Mutations in a nanobody against a bacterial VOC domain-containing protein

The nanobody covers a surface of a bacterial VOC domain-containing protein where two helices meet a strand and neighbouring loops, mixing acidic and other polar side chains with prolines and phenylalanines. The structures are models, so every effect on binding is a prediction, not a measurement.

Target: MIHAIDHTAISVPDMEEAIDFYTKVLGFEIESESGWPKGAKRVDQLVGLEDSASKVVMLKLGETRIELFQYVSPTPNERDPDFRVCDHGITHFCLRVTGIKDEYARLATAGVQFNGPPVDVGTSICVYGRDPFGNVIELKQPKG

Starting nanobody: EVQLVESGGGLVQAGGSLRLSCVASGIIVRFAKLAWYRQPPGNERDWVATIWARKITYADSVKGRFTVSRDNAKNTLYLQMNSLEPEDTATYYCWDNAANIWGQGTLVTVSS

In silico complex, binder last:
Amino acid sequence: MIHAIDHTAISVPDMEEAIDFYTKVLGFEIESESGWPKGAKRVDQLVGLEDSASKVVMLKLGETRIELFQYVSPTPNERDPDFRVCDHGITHFCLRVTGIKDEYARLATAGVQFNGPPVDVGTSICVYGRDPFGNVIELKQPKG
Amino acid sequence: EVQLVESGGGLVQAGGSLRLSCVASGIIVRFAKLAWYRQPPGNERDWVATIWARKITYADSVKGRFTVSRDNAKNTLYLQMNSLEPEDTATYYCWDNAANIWGQGTLVTVSS
């Protein structure tokens, strides 16, 4: 029986930079740090890779978790930081906020590249942007 | 408040090298989408290079001669310019995409 989404995972090019952004800018807290070296055959089977090695950090904010991976092996392909949100695949994750205008201004100076200012879509005020690694982030302020 | 301050311009002979610096405050250089532009005398600003999300792209006219880098500890963006030509003479500007803020510029003059 499936009960919930436990976490979202992000493969990142640099763990130290990703931790800095997700903790200091987005407000996540480090829940755990782990990883594995090459030769961990059961982990290779688990993740479906050969001769893999990775750093792992689990981040938590409220009831949600984001898991960061920095693979040492195999060498990751870089994702196009300008991928379009209409293309097939997981496109973004959404952060529920209060004070969206202030958060928009703060995050813009902290490195989030927004498409434009927040937009009132009826039930909420929303804005899409990209984190410094090209992942798409939505800010959402529900009304009422 | 976001501020960008360029430096390192000057007079250099053709074939020479210069390194420009852009010191930032109010933004975090390692996370920002930043660009170098240049404005030749009497002309409009031309794009030179952009750094964002570990991707660096260059204008065709400077590719192979110019290199963008950054020093995160100093919150500084660099432009290393090699094999300079008289056509590279311009005022060079650093630009932050998110804030749409320009620095004051630094003049580079390449003599033949």

Residues are numbered sequentially along each chain, without an antibody numbering scheme. The starting nanobody is the first working design, and each variant is built on and compared with the working design of the moment.

(1) I28Y/R54P changes CDR1, where I28 grazes target T109 and A110, and CDR2, where R54 rests against target P13. Carrying both mutations, the binder is predicted to interact with the target far more weakly than the working design does. No reliable pose emerges, and the pair is dropped. Tyrosine adds bulk, while proline removes a positive charge and constrains the backbone, so either could be responsible.

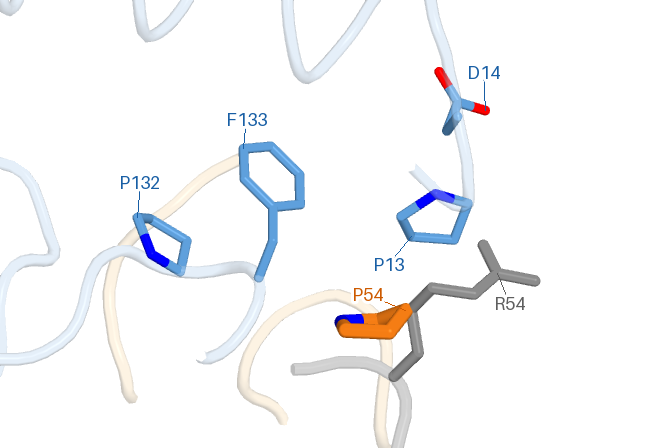
R54P near target P13, D14, P132 and F133, with the old side chain in gray, the new one in orange and target residues in blue. Throughout, dashed lines are the polar contacts of just the one model drawn; some don't hold up in repeat predictions, and the text doesn't count them.

(2) N97D alters a CDR3 residue that hydrogen-bonds to target Q113. The variant shows poorer predicted binding and is set aside. Its position on the target is uncertain. Aspartate keeps the shape of asparagine but gains a negative charge and cannot donate a side-chain hydrogen bond, which may make it a poorer partner for Q113.

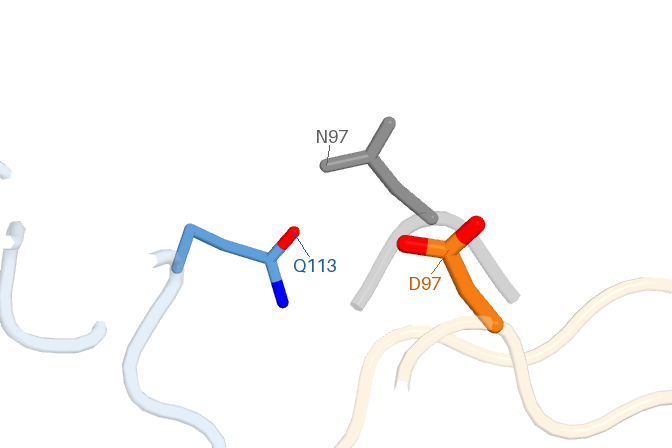
N97D beside target Q113.

(3) K55N replaces a CDR2 lysine that lies against target P81. The binder with K55N should bind less avidly than the working design, which therefore stays. The model settles on no dependable pose. A shorter, neutral side chain may lose both the packing and an attraction to the acidic residues flanking P81.

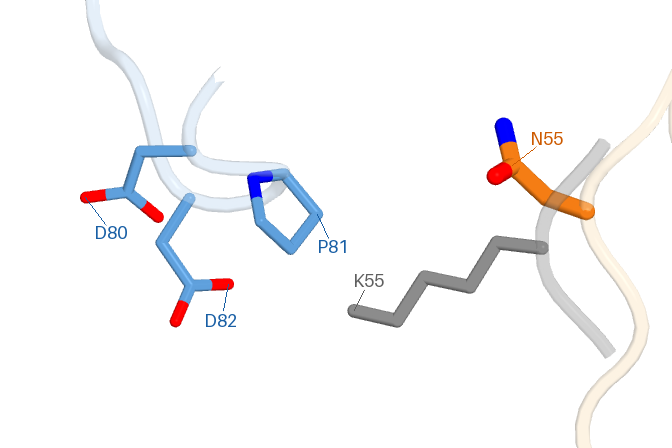
K55N near target D80, P81 and D82.

(4) R30K/F31L changes adjacent CDR1 residues: R30 forms a salt bridge with target D20, and F31 packs against target E17, F21 and P132. With this pair, the modelled interaction is weaker than that of the working design. The binder cannot be placed with confidence, and neither mutation is kept. Although charge and hydrophobicity are preserved, the loss of the guanidinium group, the aromatic ring or both may spoil the fit.

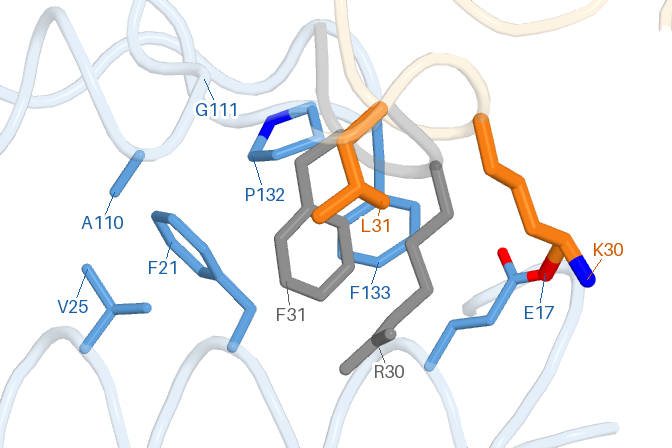
R30K/F31L near target E17, F21, P132 and F133.

(5) I28D puts an acid in place of the CDR1 isoleucine that only brushes target T109 and A110. The variant shows far better predicted binding and becomes the working design. D28 itself makes no persistent contact. Elsewhere, binder A98 now meets target A108, while binder W52 and A53 lose touch with target P81 and F133, respectively. Aspartate may suit an exposed position or shift the loop, but the contacts do not explain so large a gain.

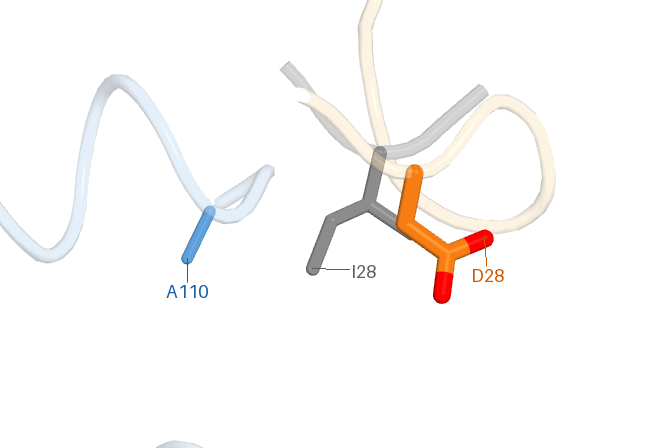
I28D near target A110.

(6) F31A removes the CDR1 ring that sits against target E17, F21 and P132. The binder with F31A should bind far less avidly than the working design and is discarded. No credible pose is found. A methyl group probably leaves empty the largely nonpolar space that the ring fills.

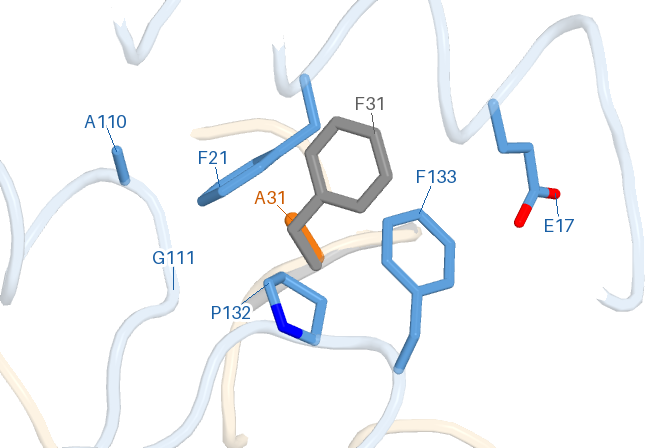
F31A, laid onto the earlier design's pose, near target E17, F21 and P132.

(7) K33I replaces a CDR1 lysine that packs against target Q113. Carrying K33I, the binder forms a much weaker predicted interaction, and the lysine is retained. I33 still touches Q113, and binder A53 gains a contact with target P132, so the contacts do not account for the decline. A branched, nonpolar residue may suit these polar surroundings less well than a flexible, charged one.

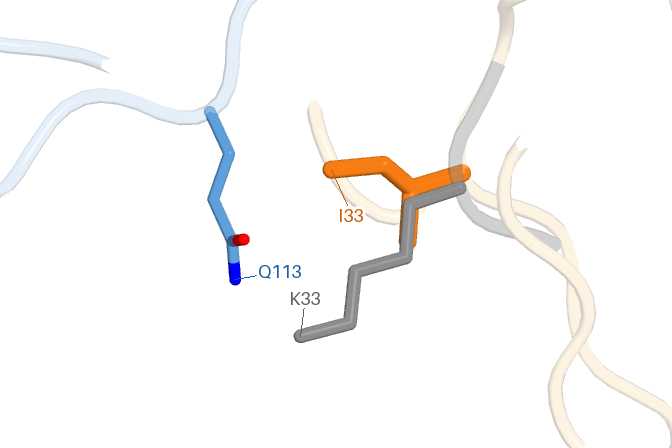
K33I beside target Q113.

(8) F31R introduces a long, positive side chain where the phenylalanine contacts target E17, F21 and P132. The variant shows far poorer computed binding and is not adopted. It yields no trustworthy pose. Although target E17 and D20 offer negative charge nearby, the position appears to need nonpolar packing more than a charge partner.

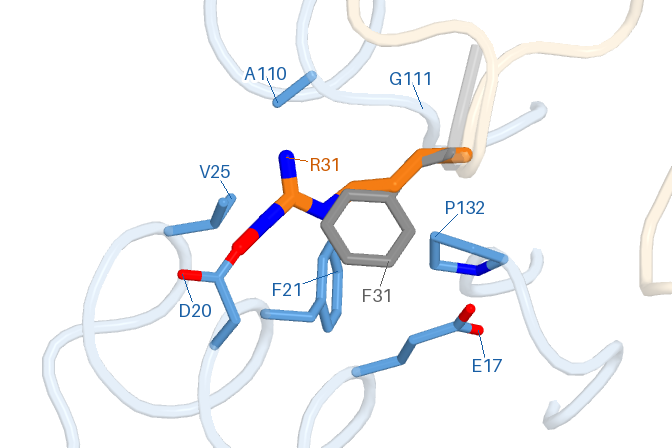
F31R near target E17, D20, F21 and P132.

(9) F31I/K55H changes the same CDR1 ring together with CDR2 K55, which in the current working design forms a salt bridge with target D82. The binder with both mutations should bind much less avidly, so neither is carried forward. Its placement is unresolved. Isoleucine lacks a flat aromatic face, and histidine is shorter than lysine and mostly uncharged; their effects cannot be separated here.

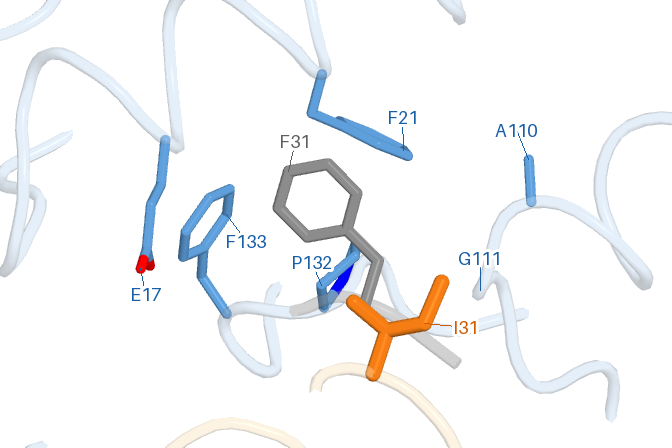
F31I, from the F31I/K55H variant, near target E17, F21 and P132.

(10) A98S adds a hydroxyl to the CDR3 alanine that rests on target A108. With A98S, the predicted interaction roughly matches that of the working design, which keeps its alanine. S98 preserves the packing and hydrogen-bonds to the A108 backbone and to target Q113. These bonds may only repay the cost of stripping water from the polar groups.

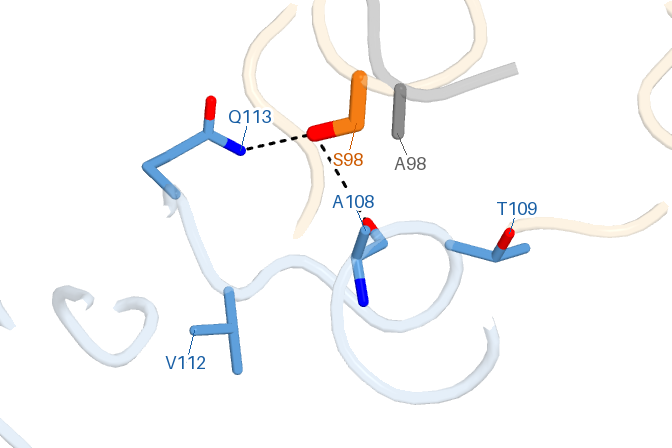
A98S near target A108 and Q113.

(11) N97R lengthens a CDR3 residue that, in this working design, makes only marginal contact with target Q113. The variant shows essentially unchanged predicted binding and is not taken forward. R97 hydrogen-bonds to Q113. Arginine and asparagine can both donate such a bond, whereas aspartate cannot, which suggests that a donor or the absence of negative charge matters more than length.

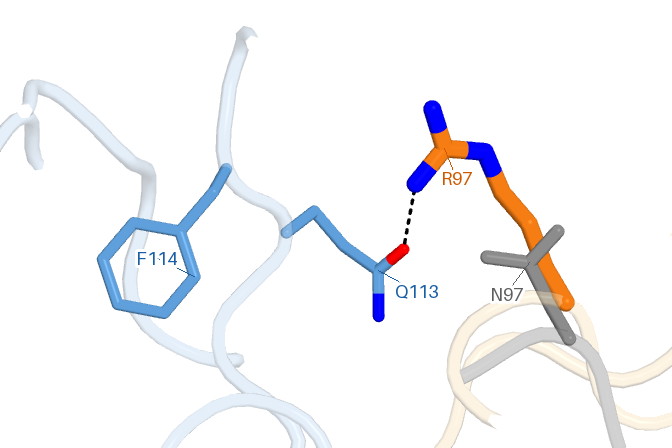
N97R near target Q113 and F114.

(12) A99T enlarges a CDR3 residue that has no lasting contact with the target. The binder with A99T should bind more avidly, and it becomes the working design, retaining D28. T99 packs against target T109, and binder W52 and A53 recover their contacts with target P81 and F133. The branched side chain probably reaches a helix surface that alanine cannot, and may help seat the binder as a whole.

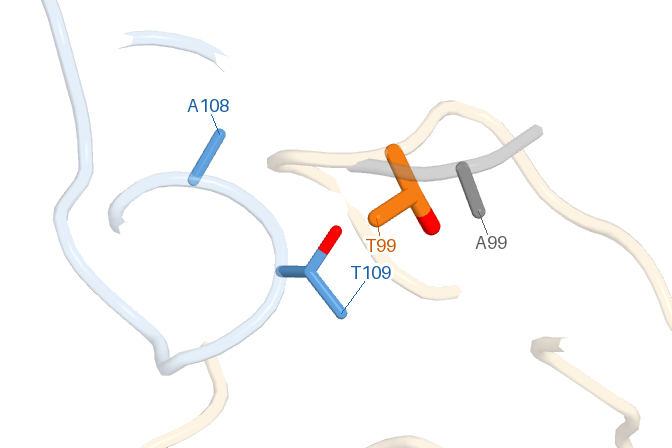
A99T near target A108 and T109.

(13) G26R/T99I changes CDR1 G26, which skims target T109, and CDR3 T99, which packs against it. Carrying this pair, the binder forms a stronger predicted interaction, and both mutations enter the working design. I99 covers target A108 as well as T109, while R26 remains at the fringe of T109 and binder I27 loses its contact there. Broader nonpolar packing by I99 is a plausible cause, but a contribution from R26 cannot be excluded.

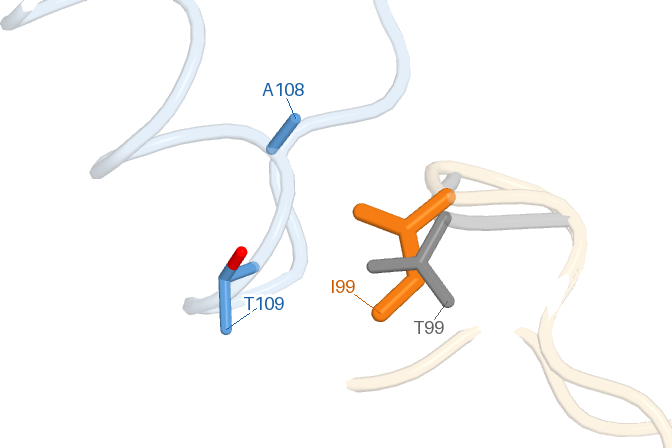
T99I, from the G26R/T99I variant, near target A108 and T109.

(14) W52G removes the CDR2 side chain that spans target P81, Q113, R130 and G134. The variant shows far poorer predicted binding, and the tryptophan stays. The model gives no reliable arrangement of the complex. Glycine probably leaves a large gap where the indole bridges separate stretches of the target, and may also loosen the loop.

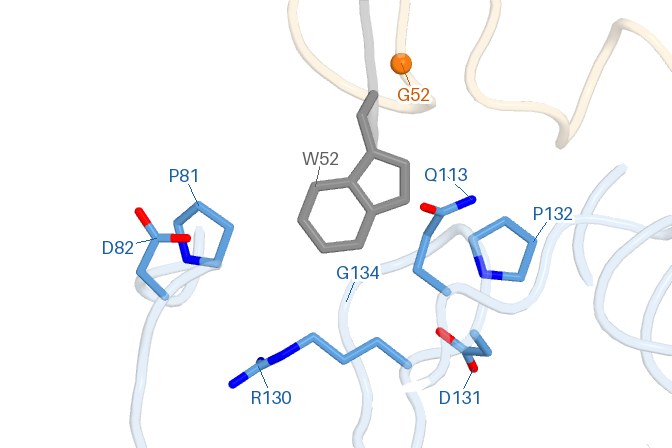
W52G near target P81, Q113, R130 and G134.

(15) I99Q places an amide where the CDR3 isoleucine packs against target A108 and T109. The binder with I99Q should bind less avidly than the working design and is not kept. Q99 hydrogen-bonds to T109 but gives up the packing. Together with the gain from alanine to threonine, this suggests that close packing is worth more here than a polar bond.

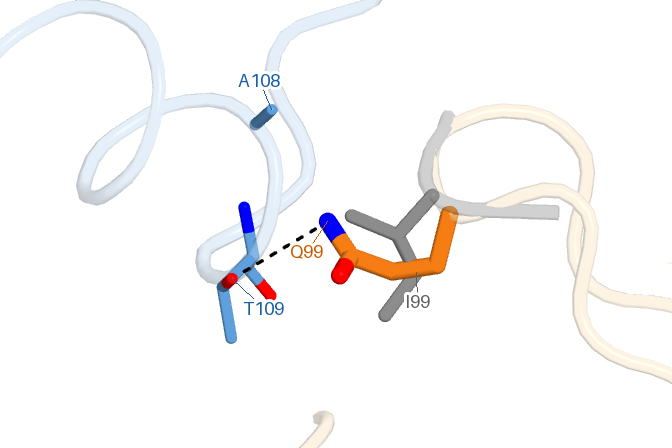
I99Q near target A108 and T109.

The best design overall is variant 13, which differs from the start by G26R/I28D/A99I. It is predicted to bind far better than the starting nanobody, and its interface is modelled with confidence.

Final nanobody: EVQLVESGGGLVQAGGSLRLSCVASRIDVRFAKLAWYRQPPGNERDWVATIWARKITYADSVKGRFTVSRDNAKNTLYLQMNSLEPEDTATYYCWDNAINIWGQGTLVTVSS

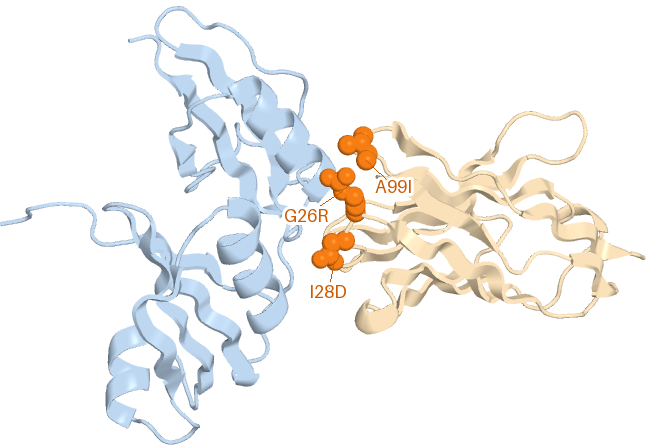
The final complex, with the target in pale blue, the binder in pale orange and the side chains that differ from the start as orange spheres.

The predictions favor an interface built on two aromatic binder residues: F31 against target E17, F21 and P132, and W52 across target P81, Q113, R130 and G134. At its edge, they favor a branched, packing side chain at binder position 99 over target A108 and T109, a small one at 98, and aspartate over isoleucine at 28, although D28 makes no steady contact. Near target Q113, they favor lysine at binder position 33 and asparagine or arginine at 97.

Positive binder residues complement the target's acids: in the final model, R30 pairs with target D20, and R54 and framework R70 with target E17, though none of these is tested alone. Lysine is also preferred to asparagine at 55, beside the target's acidic loop. The predictions argue against removing either aromatic ring, placing a positive charge at 31 or a negative one at 97, and using isoleucine at 33. Added hydrogen bonds bring no clear predicted gain, and at 99 one does not make up for lost packing.